Side-chain swaps in a nanobody against a putative quinol monooxygenase

The target is a putative quinol monooxygenase from Rhizobium, possibly a single domain of it. The site spans a helical stretch and neighbouring strands and loops.

Target sequence: MVRLKIHPGKLDEFKRIAADSIRVAREKDTGTIRYDIFLNDNETEAVVYEEFANPAARLEHLANLDGNVAGMLAIVDMQAVVSF

Starting nanobody: QVQLQESGGGLVQAGGSLRLSCTTSGLVDDIAFLSWFRQAPGEEREFVGAIFVLRGTADYADSVKGRFTISRDNAKNTFYLQMNSLKTEDTAVYYCAALLAYLTSPNERYLYWGQGTQVTVSS

All structures and binding changes here are computed by a predictive model, not measured. Numbering is sequential along each chain rather than by an antibody scheme. Every swap is in the binder, and each step is made on, and compared with, the current lead, initially the starting nanobody.

In step 1, the binder with A101W and L111Y should bind less avidly than the current lead. In CDR3, Ala101 lay against target Leu59 with its backbone hydrogen-bonded to target Arg58, while Leu111 met target Met78. The variant cannot be placed reliably, perhaps because the larger rings do not fit.

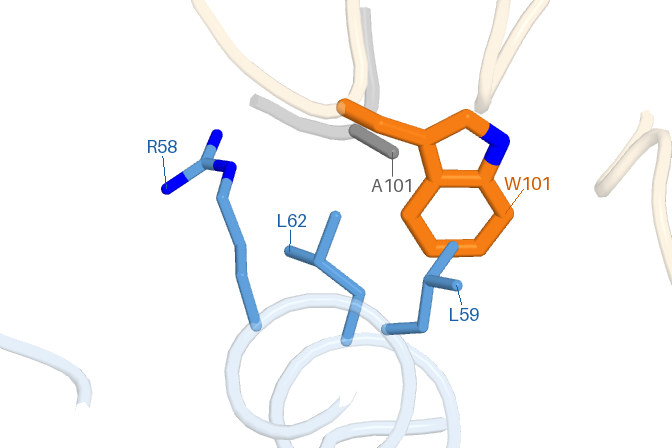
A101W near target Arg58, Leu59 and Leu62, with the old side chain gray, the new one orange and target residues blue. Here and below, any dashes link polar atoms that lie close in one sampled model; a bond that most other predictions lack is treated as absent in the text.

Step 2 changes the binder by L111I, with no net effect predicted. Isoleucine only grazes target Met78 and Gln79, but framework Phe37 picks up target Leu73, possibly compensating.

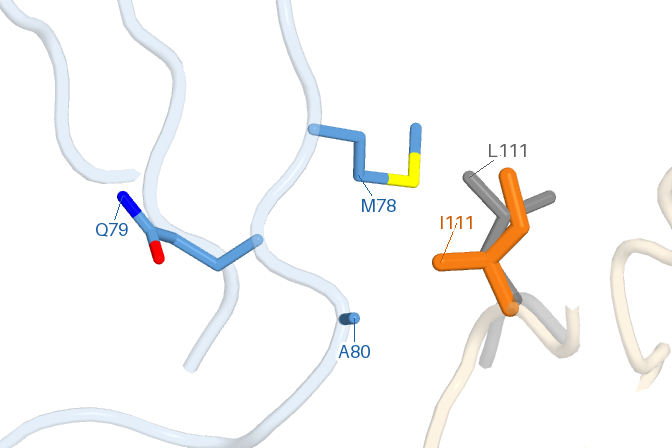
L111I near target Met78, Gln79 and Ala80.

Were the binder to take on F33W and D59T in step 3, little change in binding is expected. In CDR1, tryptophan keeps target Val69 and trades Leu62 for Asp66. In CDR2, threonine gives up the aspartate's contact with target Ala70.

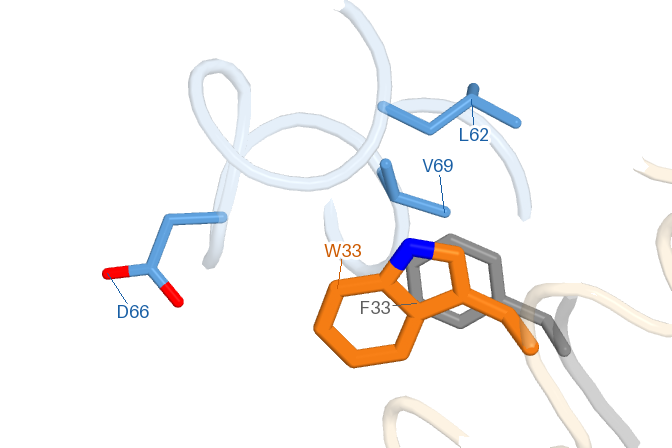
F33W near target Leu62, Asp66 and Val69.

In step 4, the T57S and Y110F variant is improved in predicted binding and becomes the current lead. Neither residue at CDR2 position 57 holds a lasting contact. In CDR3, Phe110 stays against target Val2 and Arg58 but lacks the tyrosine's hydrogen bonds to Glu50, Arg58 and Ser83. The contacts do not explain the gain.

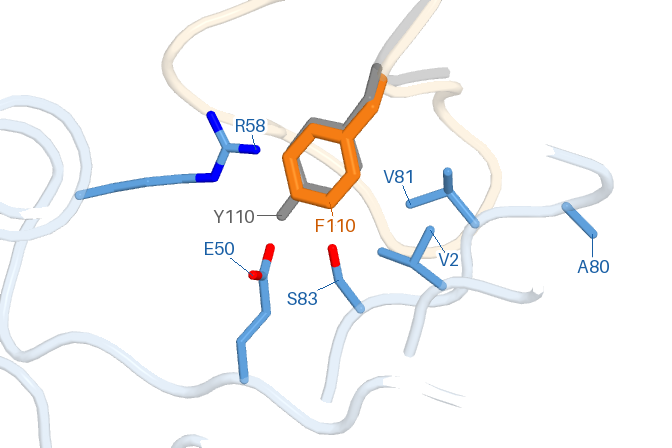
Y110F near target Val2, Glu50, Arg58 and Ser83.

What F33H and F52S produce in step 5 is essentially unaltered predicted binding. His33 keeps target Val69, adds Asp66 and hydrogen-bonds to the Leu62 backbone. In CDR2, Ser52 only brushes target Ala63, which binder Leu54 and Arg55 now cover, perhaps offsetting the missing ring.

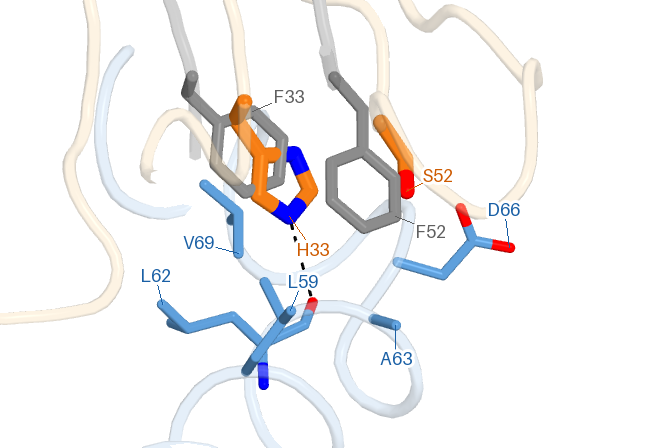
F33H and F52S near target Leu62, Ala63, Asp66 and Val69.

With F52M and L100D, the binder in step 6 should bind less avidly. Phe52 rested on target Ala63, and the Leu100 backbone hydrogen-bonded to target Arg58. No dependable complex emerges, so the cause is unclear.

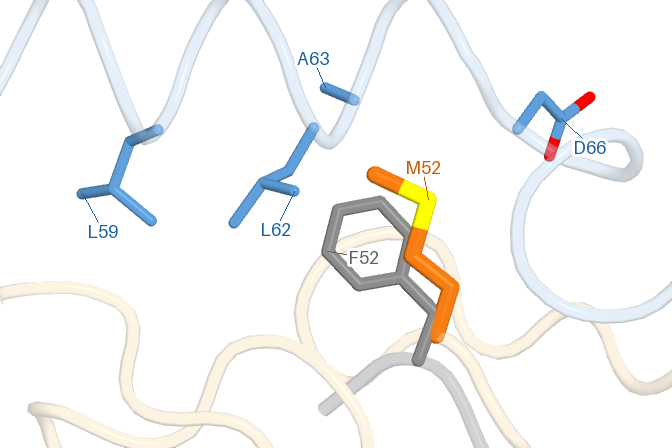
F52M near target Leu59, Leu62, Ala63 and Asp66.

Step 7 introduces F33G and Y102F, and the computed result is impairment. In CDR3, Phe102 preserves the tyrosine's contact with target Pro55. Glycine loses target Val69, and binder Phe52 moves there from Ala63, suggesting that removing the ring leaves a gap.

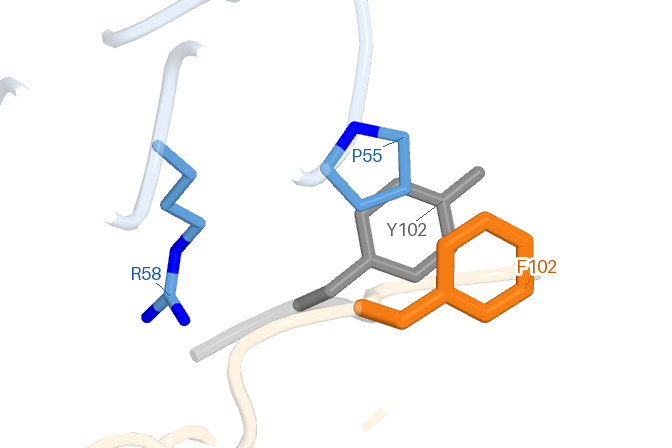
Y102F near target Pro55 and Arg58.

Were the binder to adopt F52Y and Y102M in step 8, a large loss of binding is predicted. The original rings lay against target Ala63 and Pro55, respectively. The variant's position is too uncertain to show which swap matters.

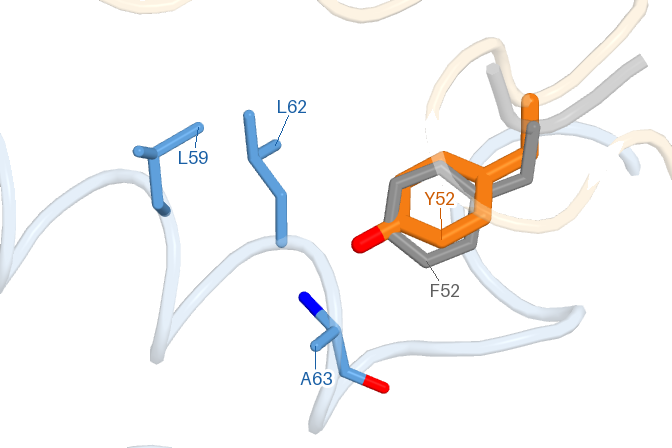
F52Y near target Leu59, Leu62 and Ala63.

In step 9, the F33Y and F110Y variant is about unchanged in modelled binding. Tyr33 keeps target Val69, and Tyr110 regains hydrogen bonds to target Glu50 and Arg58. Those bonds bring no evident benefit, but neither does the result confirm that removing the hydroxyl drove step 4.

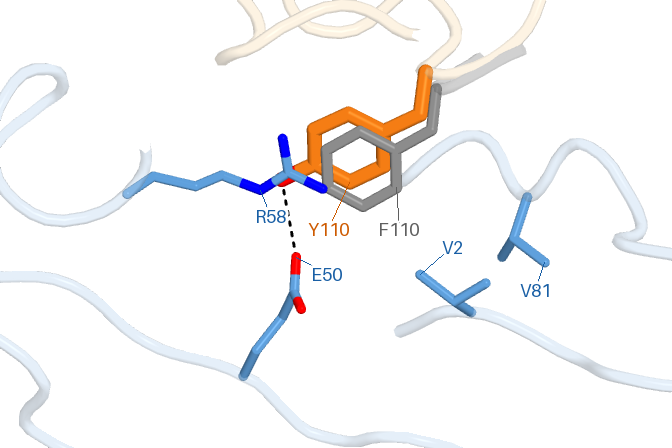
F110Y near target Val2, Glu50, Arg58 and Val81.

What D59H and L103P yield in step 10 is much tighter predicted binding, and both enter the current lead. Asp59 touched only target Ala70, whereas histidine also covers Gly67 and hydrogen-bonds to Asp66. Binder Phe33 and Phe52 close onto Asp66 too. In CDR3, Pro103, like the leucine, makes only glancing contact. A donor plausibly suits this acidic spot better than another acid, though the swaps are not separated here.

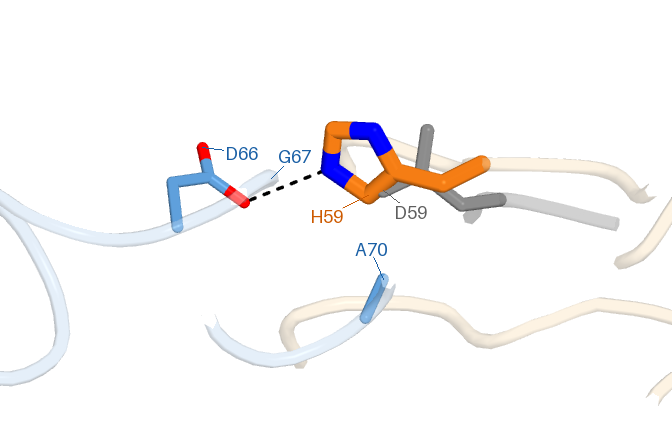
D59H near target Asp66, Gly67 and Ala70.

In step 11, the binder with H59S should bind far less avidly. Serine scarcely reaches target Ala70 and loses Gly67 and Asp66. Binder Phe33, Phe52 and Ser57 also release Asp66. This single swap shows that His59 matters, probably by organizing its neighbours around that aspartate.

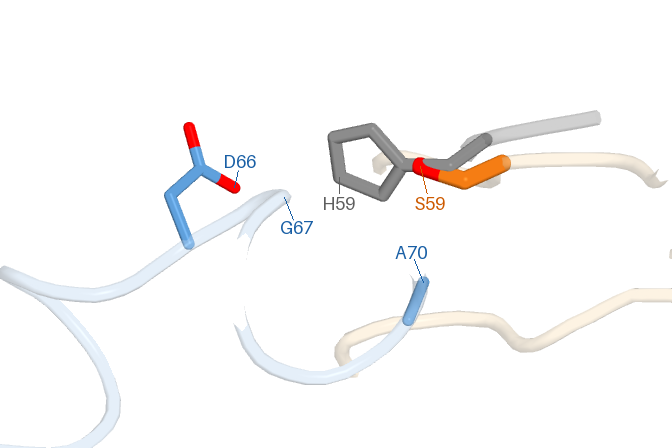
H59S near target Asp66, Gly67 and Ala70.

Step 12 applies L54E and H59D, and severe impairment is predicted. In CDR2, glutamate abandons the leucine's hydrophobic contact with target Leu59. Binder Asp59 retains only target Ala70, and Phe33 and Phe52 again leave target Asp66.

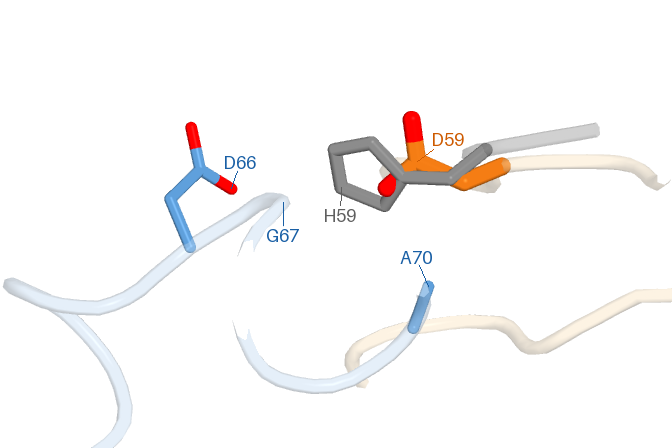
H59D near target Asp66, Gly67 and Ala70.

Were the binder to take on F33R in step 13, a large loss of binding is expected. The ring lay over target Asp66 and Val69, and the variant finds no trustworthy placement. Although arginine could pair with aspartate, a long, charged chain probably suits the surface at Val69 poorly.

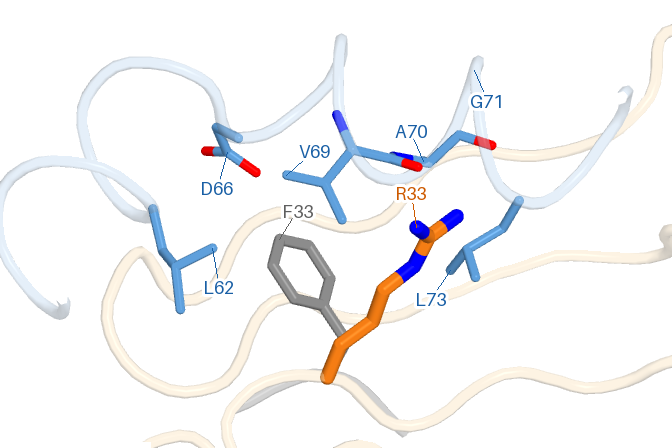
F33R, laid onto the earlier design's pose, near target Leu62, Asp66, Val69 and Leu73.

In step 14, the F33L and F52D variant is heavily impaired in computed binding. Leu33 only skims target Val69 and Leu73. Asp52 replaces a ring covering target Leu62, Ala63 and Asp66 with a negative charge beside Asp66, and binder His59 loses its hydrogen bond. Repulsion and poorer packing may both contribute.

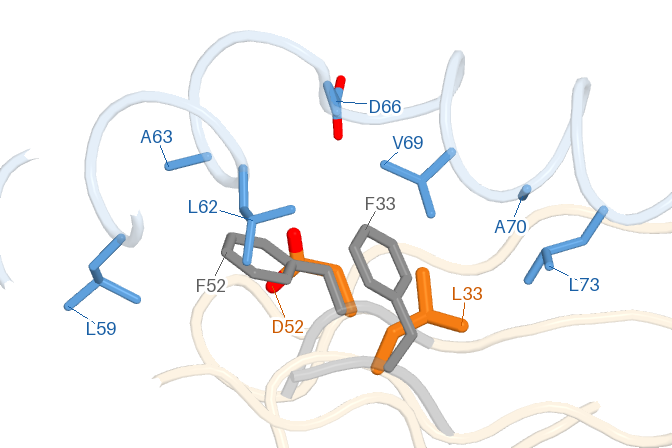
F33L and F52D near target Leu62, Ala63, Asp66 and Val69.

What H59D and F110Y give in step 15 is much weaker predicted binding. Tyr110 keeps target Val2 and exchanges Val81 for Arg58 and Ala80, without hydrogen bonds. Asp59 lets go of target Asp66, as do binder Phe33, Phe52 and Ser57. The resemblance to step 11 points to the missing histidine.

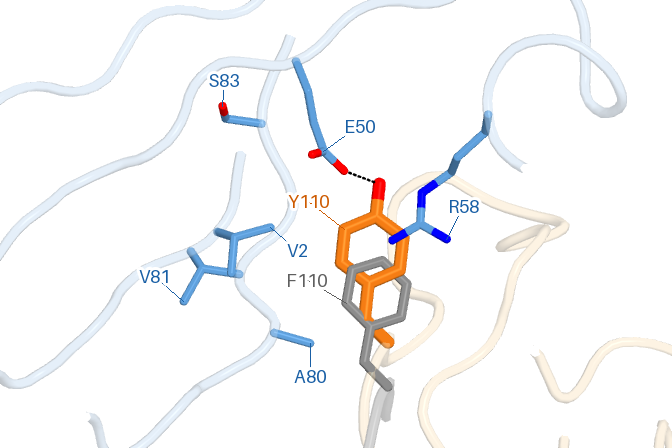
F110Y near target Val2, Arg58, Ala80 and Val81.

With S35R and L99Y, the binder in step 16 should bind far less avidly. In CDR1, Arg35 presses on target Leu73, which serine hardly reached. In CDR3, Tyr99 keeps target Met78, adds Leu62 and hydrogen-bonds to Arg58. However, the binder shifts, pulling Phe33 off target Asp66 and Phe52 off Leu62 and Ala63. The new contacts apparently cost more than they supply.

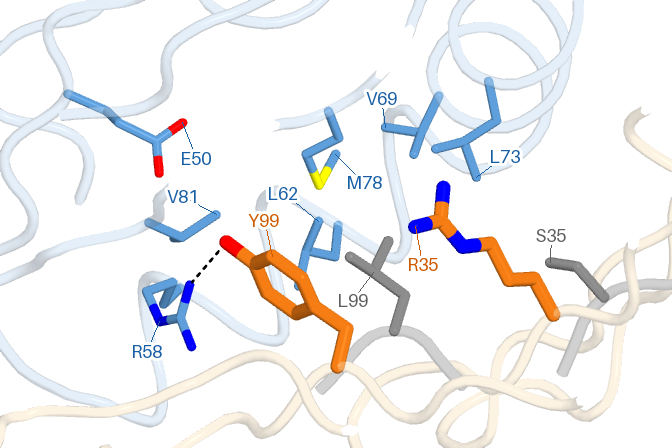
S35R and L99Y near target Arg58, Leu62, Leu73 and Met78.

Step 17 changes the binder by F110N, and the predicted enhancement makes this the current lead. The ring contacted target Val2 and Val81, while asparagine lies along Met78, Gln79 and Ala80. Binder Arg109 now reaches target Val2 and forms a salt bridge with Glu50, despite the nearby positive charge of Arg58. The smaller residue seems to make room for it.

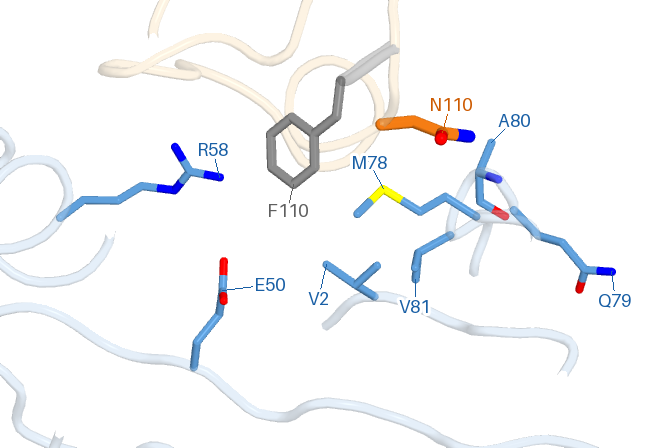
F110N near target Val2, Glu50, Met78, Gln79 and Ala80.

Were the binder to adopt Y102H and R109K in step 18, a loss of binding is predicted. His102 leaves target Pro55 and Leu59 and merely brushes Arg58. Lys109 preserves the charge but holds neither target Val2 nor Glu50, and binder Leu111 slips off target Leu73. Either swap could be responsible.

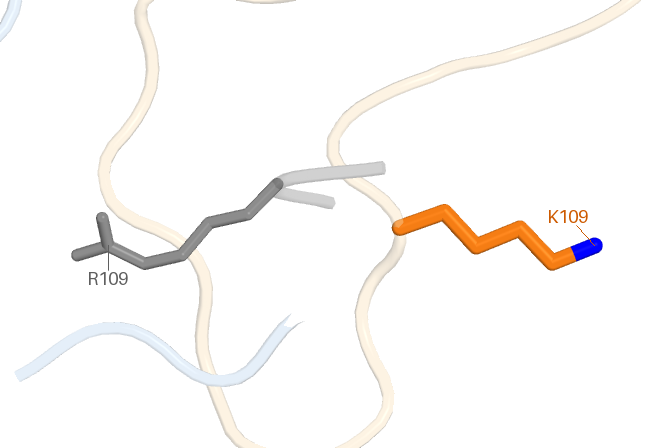
R109K, with the old binder laid onto the new pose and no target residue close enough to draw.

In step 19, the S35R variant is greatly impaired in predicted binding. Serine sat just within reach of target Leu73, and with arginine the model cannot settle on a complex. A bulky charge probably fits poorly beside this hydrophobic residue, which may also explain step 16.

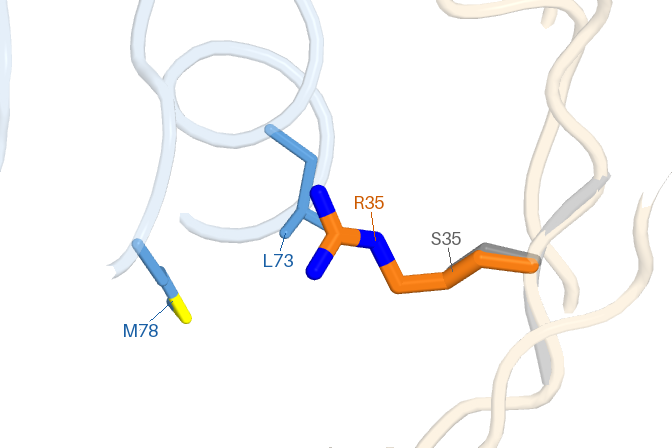
S35R, laid onto the earlier design's pose, near target Leu73 and Met78.

The best design is that of step 17, carrying T57S, D59H, L103P and Y110N relative to the start. It is predicted to bind far better than the starting nanobody, with a confidently modelled interface.

Final nanobody: QVQLQESGGGLVQAGGSLRLSCTTSGLVDDIAFLSWFRQAPGEEREFVGAIFVLRGSAHYADSVKGRFTISRDNAKNTFYLQMNSLKTEDTAVYYCAALLAYPTSPNERNLYWGQGTQVTVSS

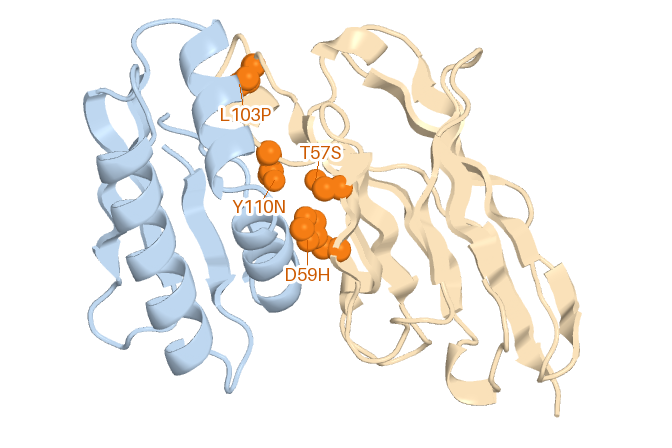
The final complex, with the target pale blue, the binder pale orange and side chains differing from the start as orange spheres.

The predictions favor a binder that surrounds target Asp66, with His59 and Ser57 hydrogen-bonding to it, Arg55 supplying a salt bridge, and Phe33 and Phe52 covering it and the adjoining hydrophobic surface. His59 has the clearest support. Position 33 accepted other aromatic residues in earlier leads, always alongside a second swap. Framework Phe47, never varied, covers target Ala70, Leu73 and Ala74, and binder Leu54 meets target Leu59.

In CDR3, the favored arrangement has backbone hydrogen bonds from positions 100 and 101 to target Arg58, Tyr102 over target Pro55 and Leu59, and a compact Asn110 that appears to let Arg109 reach target Glu50. The predictions argue against arginine at binder positions 33 and 35 and serine at 59 and, on evidence from paired swaps, against acids at 52 and 59 near target Asp66. They do not reward extra contacts that come with displacing the rings at 33 and 52.